# Fitting an antibody to a surface of mixed charge

The site on this anti-sigma factor antagonist from Bacillota presents two kinds of chemistry side by side. Its loops carry acidic residues, while its helices carry lysine, arginine and histidine around a stretch of small and nonpolar side chains. An antibody Fv has to meet both, and make up for the water it strips from any polar group it buries.

All structures and binding outcomes here come from a computer model's assessment of predicted interfaces, not from measurement.

Target sequence: MQMNMTSFLQDKRLTIALKGEIDHHSAKDTMRIIGNKIDIYLPMVCVLDFRDVTFMDSSGIAIVIHAIRRMRELRGVVRVENVPPQPMKVLKASGMERIVVIEERSMAHEV

Starting antibody: VH: QVQLQQSGPRLVRPSQTLSLTCAISGDSVTTSDIDWNWIRQSPSRGLEWLGYTSYSRRWYNDYAVSVKSRITVNPDTSRNQFTLQLNSVTPEDTALYYCARLGDYWFFDYWGQGTLVTVSS VL: QSALTQPASVSGSPGQSITISCTGTSSDIGAFDLVSWYQQHPDKAPKVLLYYDDIRPSGVSSRFSGSKSGNTASLTISGLQAEDQADYHCSSPSEDDSMVFGGGTKLTVL

Modelled complex:
Amino acid sequence: MQMNMTSFLQDKRLTIALKGEIDHHSAKDTMRIIGNKIDIYLPMVCVLDFRDVTFMDSSGIAIVIHAIRRMRELRGVVRVENVPPQPMKVLKASGMERIVVIEERSMAHEV
Amino acid sequence: QVQLQQSGPRLVRPSQTLSLTCAISGDSVTTSDIDWNWIRQSPSRGLEWLGYTSYSRRWYNDYAVSVKSRITVNPDTSRNQFTLQLNSVTPEDTALYYCARLGDYWFFDYWGQGTLVTVSS
Amino acid sequence: QSALTQPASVSGSPGQSITISCTGTSSDIGAFDLVSWYQQHPDKAPKVLLYYDDIRPSGVSSRFSGSKSGNTASLTISGLQAEDQADYHCSSPSEDDSMVFGGGTKLTVL
């Protein structure tokens, strides 16, 4: 499998860390697993952590939309955090920043 | 501009193999994460997905359960095309056959012109 | 082998709104947010109207809108026009890596 996921729940905040490549063939399993974790833990906040996403095509948009829609049923919110430059371009091109909080991955600062 | 051009026979006898070709221009059969599909349409069954070939680091194939024992969809990278082979056809395989590209957003964005195939003695 | 369920036909008058349903299962429509809708005029290939349940591609009229609840997706056409008379198809991927279509709906504009 090209994509790995780990998750961490603290209080009502579920963080799902995505690792590897998000492409056409990995995205469906990813959506299914994210939906199952939300259904199990019933969080108030779902964080999709993109720090270790090495590549994303537009199929990653479907993942974010899926999380948003599942969390809406719980009256909760989604945040997309630690987004690297390449996935950020894809998310911005789709207009996702208008409907979900998206934060860039912090750069190491060499002062 | 992506364009799909179909070719192949329009009449096939029962028990024989139906073979159709879809030539691709404006894109590549090896473009990552694109599914190259065959879909057929008849008045009684509507649109029916048959199967695909797709390249993403390796080749993927899958087929509808209803035809899985008789179907093969193959890429041809040297000619930039893909083919349908449906074995042991019966008159129930009479349909308008389309090739179609399933793009990055999981909808069929480009379709061939269609080939009406009649299976008859 | 499951197909999505659509009504066989629906009709409306110019200016009215109509809705076409598409019902699947928890293994297709309910598992993802990947419903797409296609319009097909006679002797033409289908043309996409909506994807991701309710997103319009560029060039598709805002009179077409979509929604989904549970395992049922819906296409709504507002301000019905004579040119909307066509067949309409829904589609979704399934968990078994297949794509499934609805049986199609013939819209008649009276």

Numbering runs sequentially along each chain and follows no antibody scheme. Each mutant is built on the running best, initially the starting antibody, and compared with it.

## The acidic loops and the basic helices

The first mutant has isoleucine in place of heavy-chain Asp33, phenylalanine in place of heavy-chain Tyr60 and aspartate in place of heavy-chain Tyr105. Predicted affinity falls sharply. Originally, Asp33 rests against target Asp23 and His24, Tyr60 against target His25, and Tyr105 against target Ser58. The mutant cannot be placed reliably, so its contacts are unknown. It removes one negative charge near target Asp23 and Asp57, but may introduce a similar repulsion at position 105.

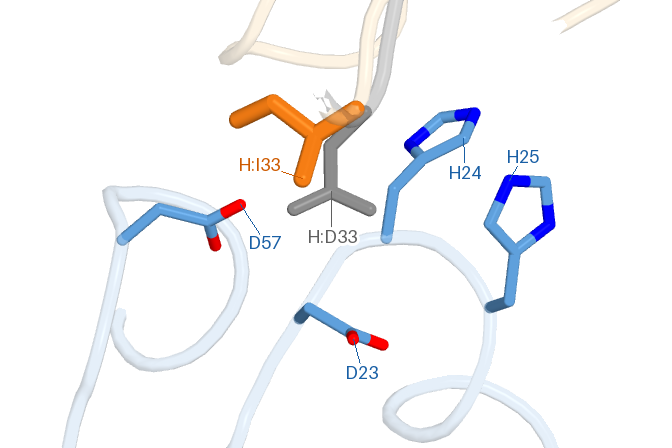
Isoleucine (orange) in place of heavy-chain Asp33 (gray), overlaid on the earlier pose, with target Asp23, His24, His25 and Asp57 in blue. Dashes in these pictures mark polar contacts in a single prediction; only those that persist from model to model count as bonds in the text.

Next come lysine in place of heavy-chain Arg57, leucine in place of light-chain Ala31 and tryptophan in place of light-chain Ser94. This mutant ranks far worse. Arg57 forms a salt bridge with target Glu21, while Ala31 and Ser94 only graze target His66 and Lys28, respectively. The larger side chains may crowd the helices, though there is no dependable pose to confirm it.

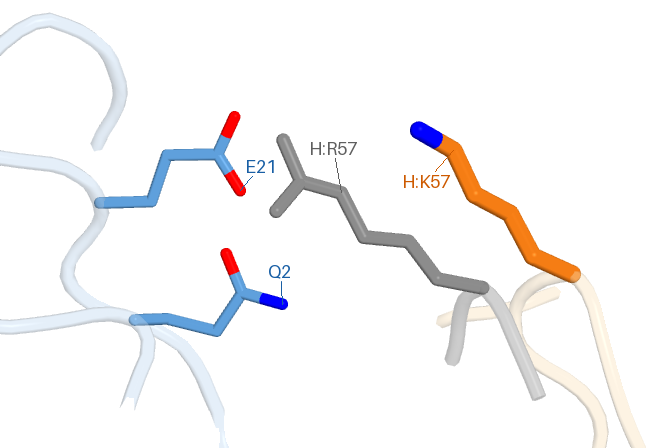
Lysine in place of heavy-chain Arg57, overlaid on the earlier pose beside target Gln2 and Glu21.

With arginine in place of light-chain Asp33 and methionine in place of light-chain Ser94, the antibody underperforms badly in silico. This aspartate hydrogen-bonds to target His66 and pairs with target Arg69. Reversing its charge plausibly turns attraction into repulsion, but the new arrangement is uncertain and methionine may share the blame.

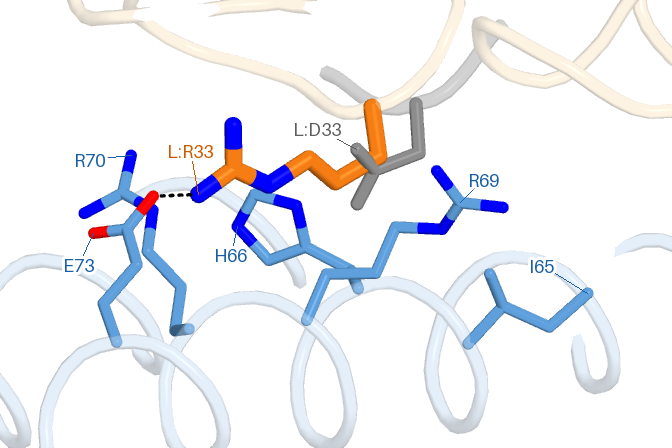
Arginine in place of light-chain Asp33, near target His66, Arg69 and Arg70.

## Around target Lys28

Another mutant puts tyrosine in place of light-chain Phe32 and glutamate in place of light-chain Asp97. Predicted affinity rises, and both changes enter the running best. Phenylalanine lies against target Lys28, whereas tyrosine also reaches target Met31. Position 97 trades its salt bridge with Lys28 for a backbone hydrogen bond.

Elsewhere, light-chain Glu95 gains a salt bridge with target Arg32, and the light-chain Gly30 backbone bonds to target Arg70, although some packing on target His24 and Ile61 is lost. Wider engagement of the helices may explain the gain, which cannot be assigned to either change alone.

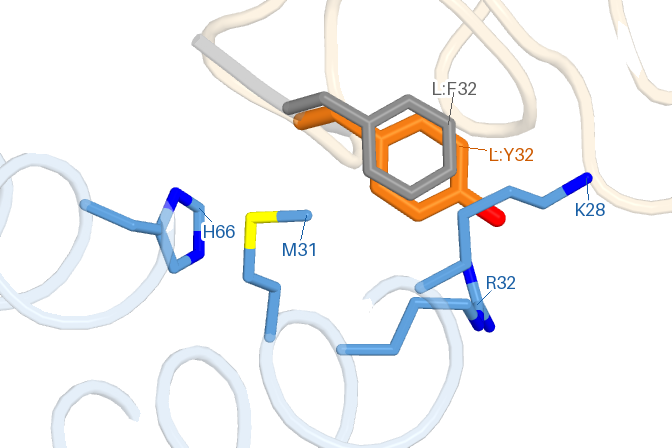
Tyrosine in place of light-chain Phe32, with target Lys28, Met31, Arg32 and His66.

Serine in place of heavy-chain Asp35, alanine in place of light-chain Ser94 and aspartate in place of light-chain Glu97 are together predicted to be harmful. Position 35 gives up marginal contact with target His24 and His25. Ala94 keeps the backbone hydrogen bond to target Lys28, and Asp97 recovers its salt bridge there. A restored ion pair evidently does not guarantee a better prediction.

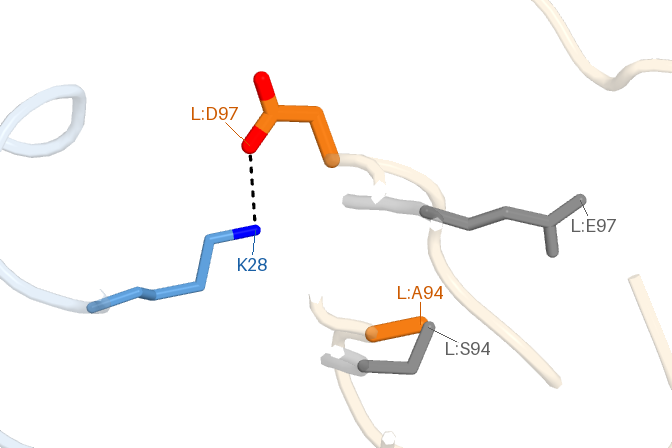
Aspartate in place of light-chain Glu97 and alanine in place of light-chain Ser94, beside target Lys28.

A simpler mutant has only alanine in place of light-chain Ser94 and aspartate in place of light-chain Glu97. It also ranks worse, so the pair is unfavorable here even with heavy-chain Asp35 intact. Asp97 again pairs with target Lys28, but Ala94 now scarcely reaches that lysine. Since the previous mutant keeps the bond at 94 and still loses, these contacts offer no shared explanation.

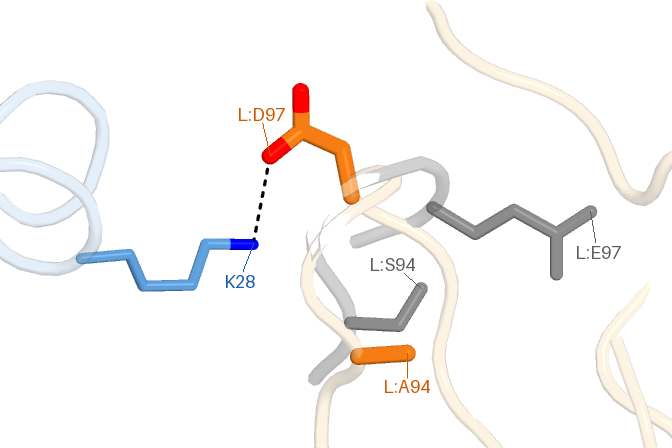
Target Lys28 with alanine in place of light-chain Ser94 and aspartate in place of light-chain Glu97.

Now consider glycine in place of heavy-chain Asp35, alanine in place of heavy-chain Leu102 and aspartate in place of light-chain Glu97. This mutant outperforms the running best in silico, and all three changes carry forward. Neither new heavy-chain residue holds a stable target contact, and Asp97 only brushes target Lys28.

The new hydrogen bonds appear elsewhere: heavy-chain Asp33 to the backbone of target Ser58, and heavy-chain Ser56 to target Asp57. Heavy-chain Asp104 now bonds to Ser58 through its side chain instead of its backbone. Smaller residues behind the interface may let the binding loops settle differently.

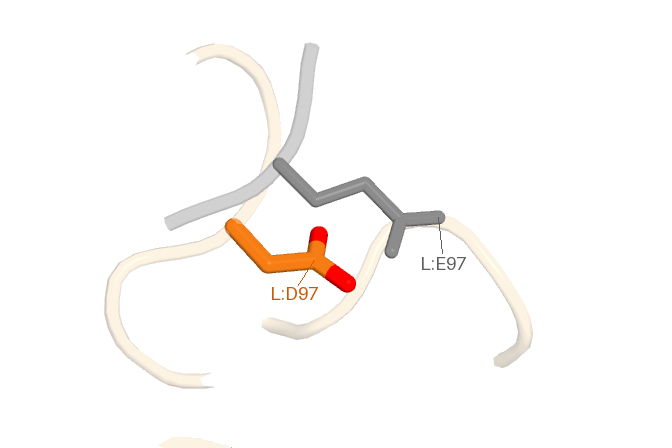
Aspartate in place of light-chain Glu97, with no target residue near enough to draw.

## The heavy-chain CDR3 and its flanks

The next mutant combines histidine in place of heavy-chain Ser56, glutamine in place of heavy-chain Tyr105 and tyrosine in place of light-chain Asp33. Predicted affinity drops steeply. His56 leans on target Phe55 and Asp57 but lacks serine's hydrogen bond. Tyr105 covers target His24, Asp57 and Ser59, while glutamine engages only His24. Tyr33 exchanges a hydrogen bond to target His66 for one to target Arg70 and removes a negative charge from a basic region. The new contacts apparently fail to repay these losses.

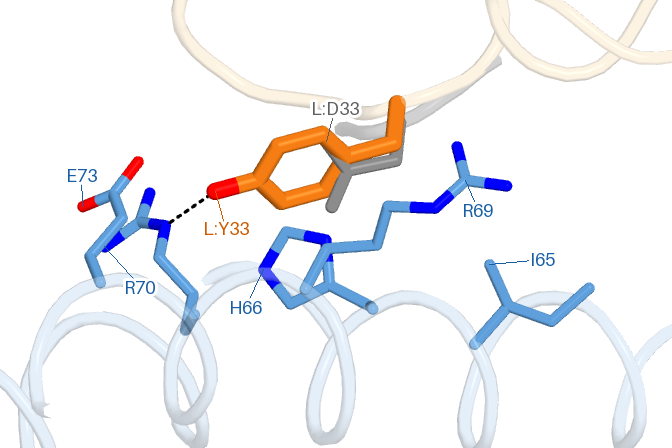
Tyrosine in place of light-chain Asp33, among target Ile65, His66, Arg69 and Arg70.

Tryptophan in place of heavy-chain Arg57, lysine in place of heavy-chain Tyr105 and tryptophan in place of light-chain Ser94 give a mutant that ranks far worse. No trustworthy pose emerges. Likely costs include losing arginine's charge beside target Glu21, losing the ring against target His24, and adding bulk where the antibody backbone approaches target Lys28.

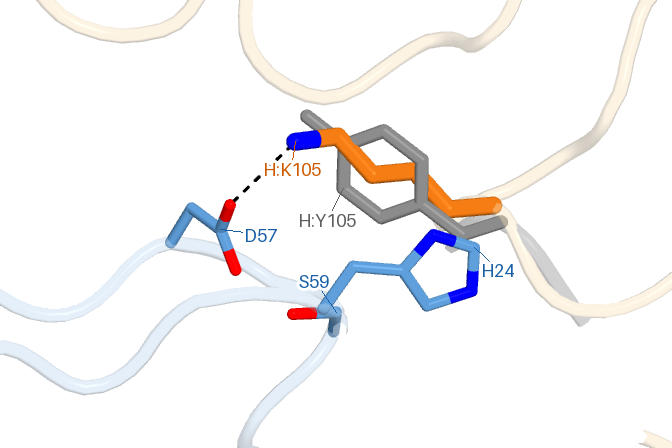
Lysine in place of heavy-chain Tyr105, with target His24, Asp57 and Ser59.

A light-chain mutant carries arginine in place of Tyr32, serine in place of Asp33 and valine in place of Ser98. The set is predicted to be very harmful. Arg32 still lies against target Lys28 and Met31, but brings positive charge close to the lysine. Ser33 bonds to target His66 yet loses contact with target Arg69, and Val98 gives up serine's faint contacts. Heavy-chain Trp106 also loses its bond to target Ser59 and its packing on target Ala62. Poorer charge matching is a likely contributor.

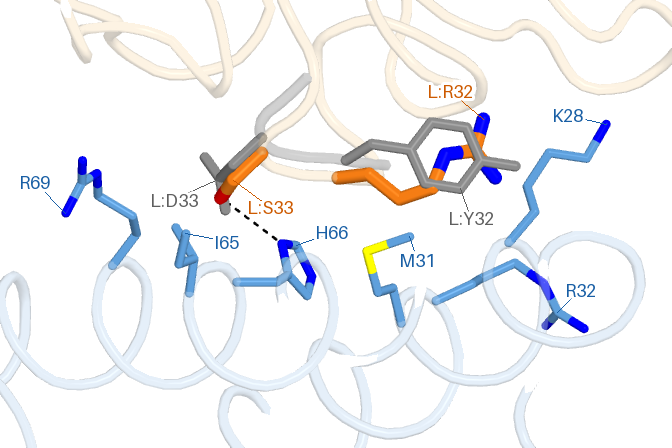
Arginine in place of light-chain Tyr32 and serine in place of light-chain Asp33, near target Lys28, Met31, His66 and Arg69.

With asparagine in place of heavy-chain Arg58 and glycine in place of light-chain Ser27, predicted affinity is essentially unchanged, and neither change is kept. Arg58 only skims target Met1, while Ser27 and both replacements make no lasting contact. A hydrogen bond is gained at target Lys28 and another lost at target Asp23, consistent with little net effect.

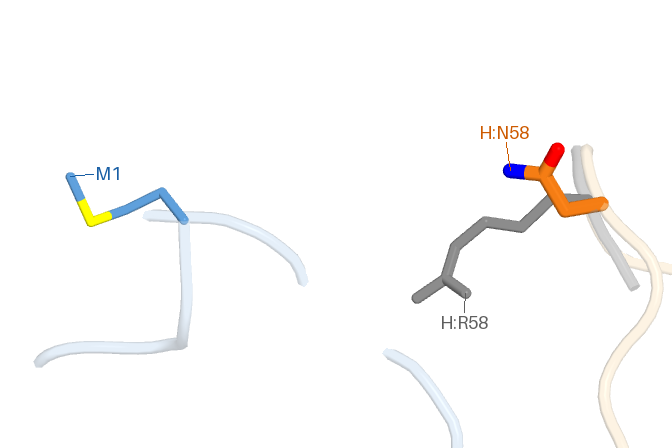
Asparagine in place of heavy-chain Arg58, beside target Met1.

Another combination is proline in place of heavy-chain Tyr105, threonine in place of heavy-chain Trp106 and phenylalanine in place of light-chain Tyr32. It underperforms severely in silico. Trp106 spans target His24, Lys28, Met31, Ser59 and Ala62 and hydrogen-bonds to the Ser59 backbone, a reach threonine cannot match. The mutant's placement is unresolved, but removing two adjacent aromatic side chains probably hollows out the interface, and proline may distort the loop.

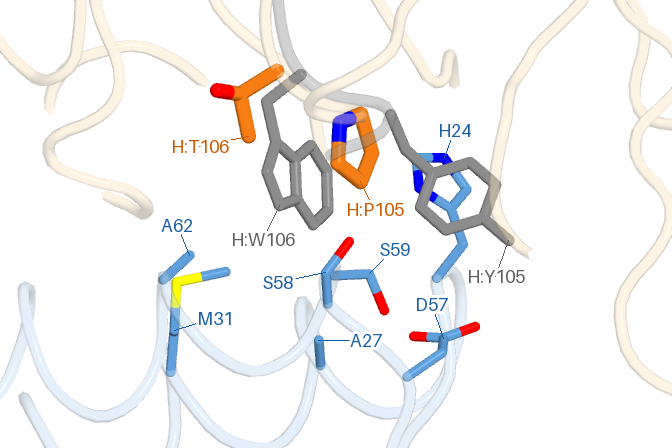
Threonine in place of heavy-chain Trp106 and proline in place of heavy-chain Tyr105, overlaid on the earlier pose near target His24, Met31, Ser59 and Ala62.

Glycine in place of heavy-chain Asp33 is then joined by serine in place of heavy-chain Trp106 and glutamate in place of light-chain Asp97. Predicted affinity falls. Gly33 removes a like charge near target Asp57 and bonds through its backbone to target Ser58, while the Glu97 backbone bonds to target Lys28. Heavy-chain Arg58 even gains salt bridges with target Glu21 and Asp23. Ser106, however, retains none of tryptophan's contacts, which likely outweighs these polar gains.

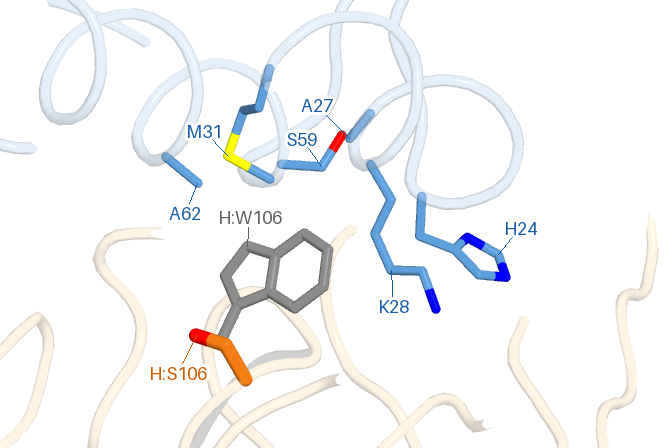
Serine in place of heavy-chain Trp106, with target His24, Ala27, Lys28, Met31, Ser59 and Ala62.

Phenylalanine in place of heavy-chain Tyr105, paired with alanine in place of light-chain Ser94, is predicted to be helpful, and both join the running best. The ring stays against target His24 and Ser59 while giving up its packing and hydrogen bond with target Asp57. Ala94 preserves the backbone bond to target Lys28. Heavy-chain Tyr52 gains a hydrogen bond to target His25, and heavy-chain Tyr60 settles against target Asp23. Both hydroxyls seem dispensable here, though alanine's presence in earlier losing mutants cautions against crediting it separately.

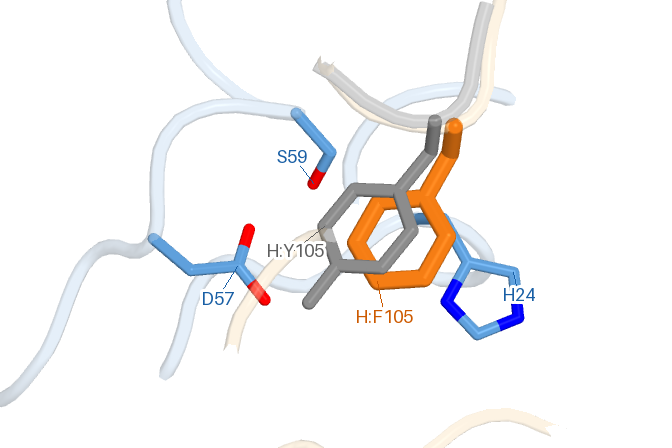
Phenylalanine in place of heavy-chain Tyr105, near target His24, Asp57 and Ser59.

A mutant with lysine in place of heavy-chain Arg57, proline in place of heavy-chain Phe105 and isoleucine in place of light-chain Tyr52 ranks much worse. Lysine keeps the salt bridge to target Glu21 but loses arginine's packing on target Phe55. Proline leaves target His24 and hardly meets target Ser59, while heavy-chain Asp33 loses contacts with target Ser58. Ile52 retains the packing on target Ile65 and the backbone bond to target Arg69, so the contacts point tentatively to the heavy-chain changes.

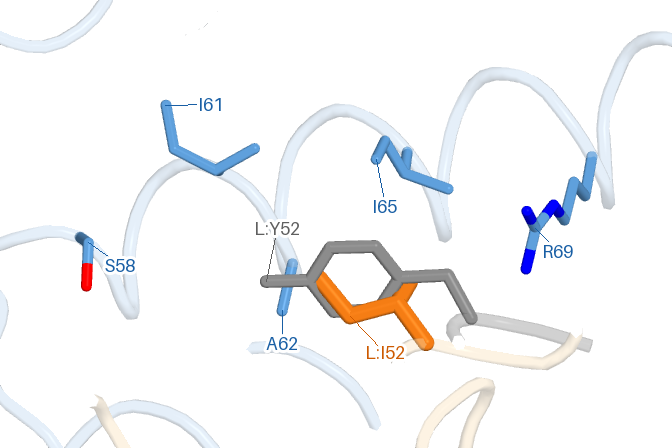
Isoleucine in place of light-chain Tyr52, with target Ile61, Ala62, Ile65 and Arg69.

## The whole interface

The best design overall carries heavy-chain Gly35, Ala102 and Phe105 with light-chain Tyr32 and Ala94, and light-chain position 97 is back to its starting aspartate. Its modelled interface is confident, and it ranks far better than the start.

Final antibody: VH: QVQLQQSGPRLVRPSQTLSLTCAISGDSVTTSDIGWNWIRQSPSRGLEWLGYTSYSRRWYNDYAVSVKSRITVNPDTSRNQFTLQLNSVTPEDTALYYCARAGDFWFFDYWGQGTLVTVSS VL: QSALTQPASVSGSPGQSITISCTGTSSDIGAYDLVSWYQQHPDKAPKVLLYYDDIRPSGVSSRFSGSKSGNTASLTISGLQAEDQADYHCSSPAEDDSMVFGGGTKLTVL

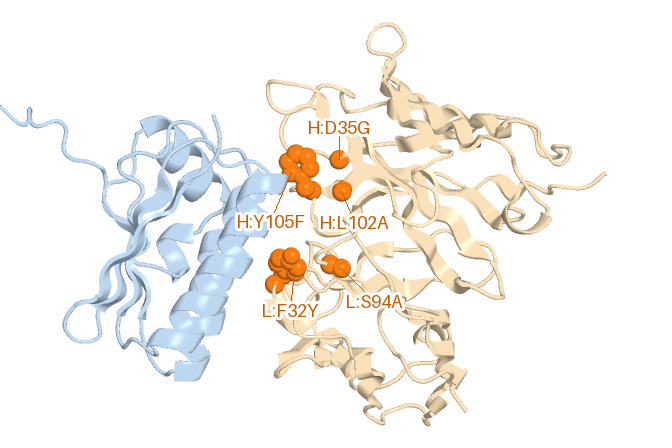
The final complex, with the target pale blue, the antibody pale orange and side chains that differ from the start as orange spheres.

At the centre, the predictions favor aromatic side chains: heavy-chain Phe105 against target His24 and Ser59, and heavy-chain Trp106 reaching across to target Met31 and Ala62. Toward the acidic loops, they favor heavy-chain Arg57, which offers charge to target Glu21 and packing to target Phe55, along with short hydrogen-bonding side chains at heavy-chain 33, 56 and 104.

Along the basic helices, the favored arrangement sets light-chain Tyr32 on target Lys28 and Met31, and light-chain Asp33, Asp53 and Asp54 around target His66 and Arg69. Small residues at heavy-chain 35 and 102 and light-chain 94 fit this arrangement, although their value may depend on the accompanying changes.

The predictions argue against losing either central aromatic, placing positive charge at light-chain 32 or 33, or adding bulk at light-chain 94. Because every mutant combines changes, these preferences are best supported as a set: an aromatic centre flanked by charges that complement the target's.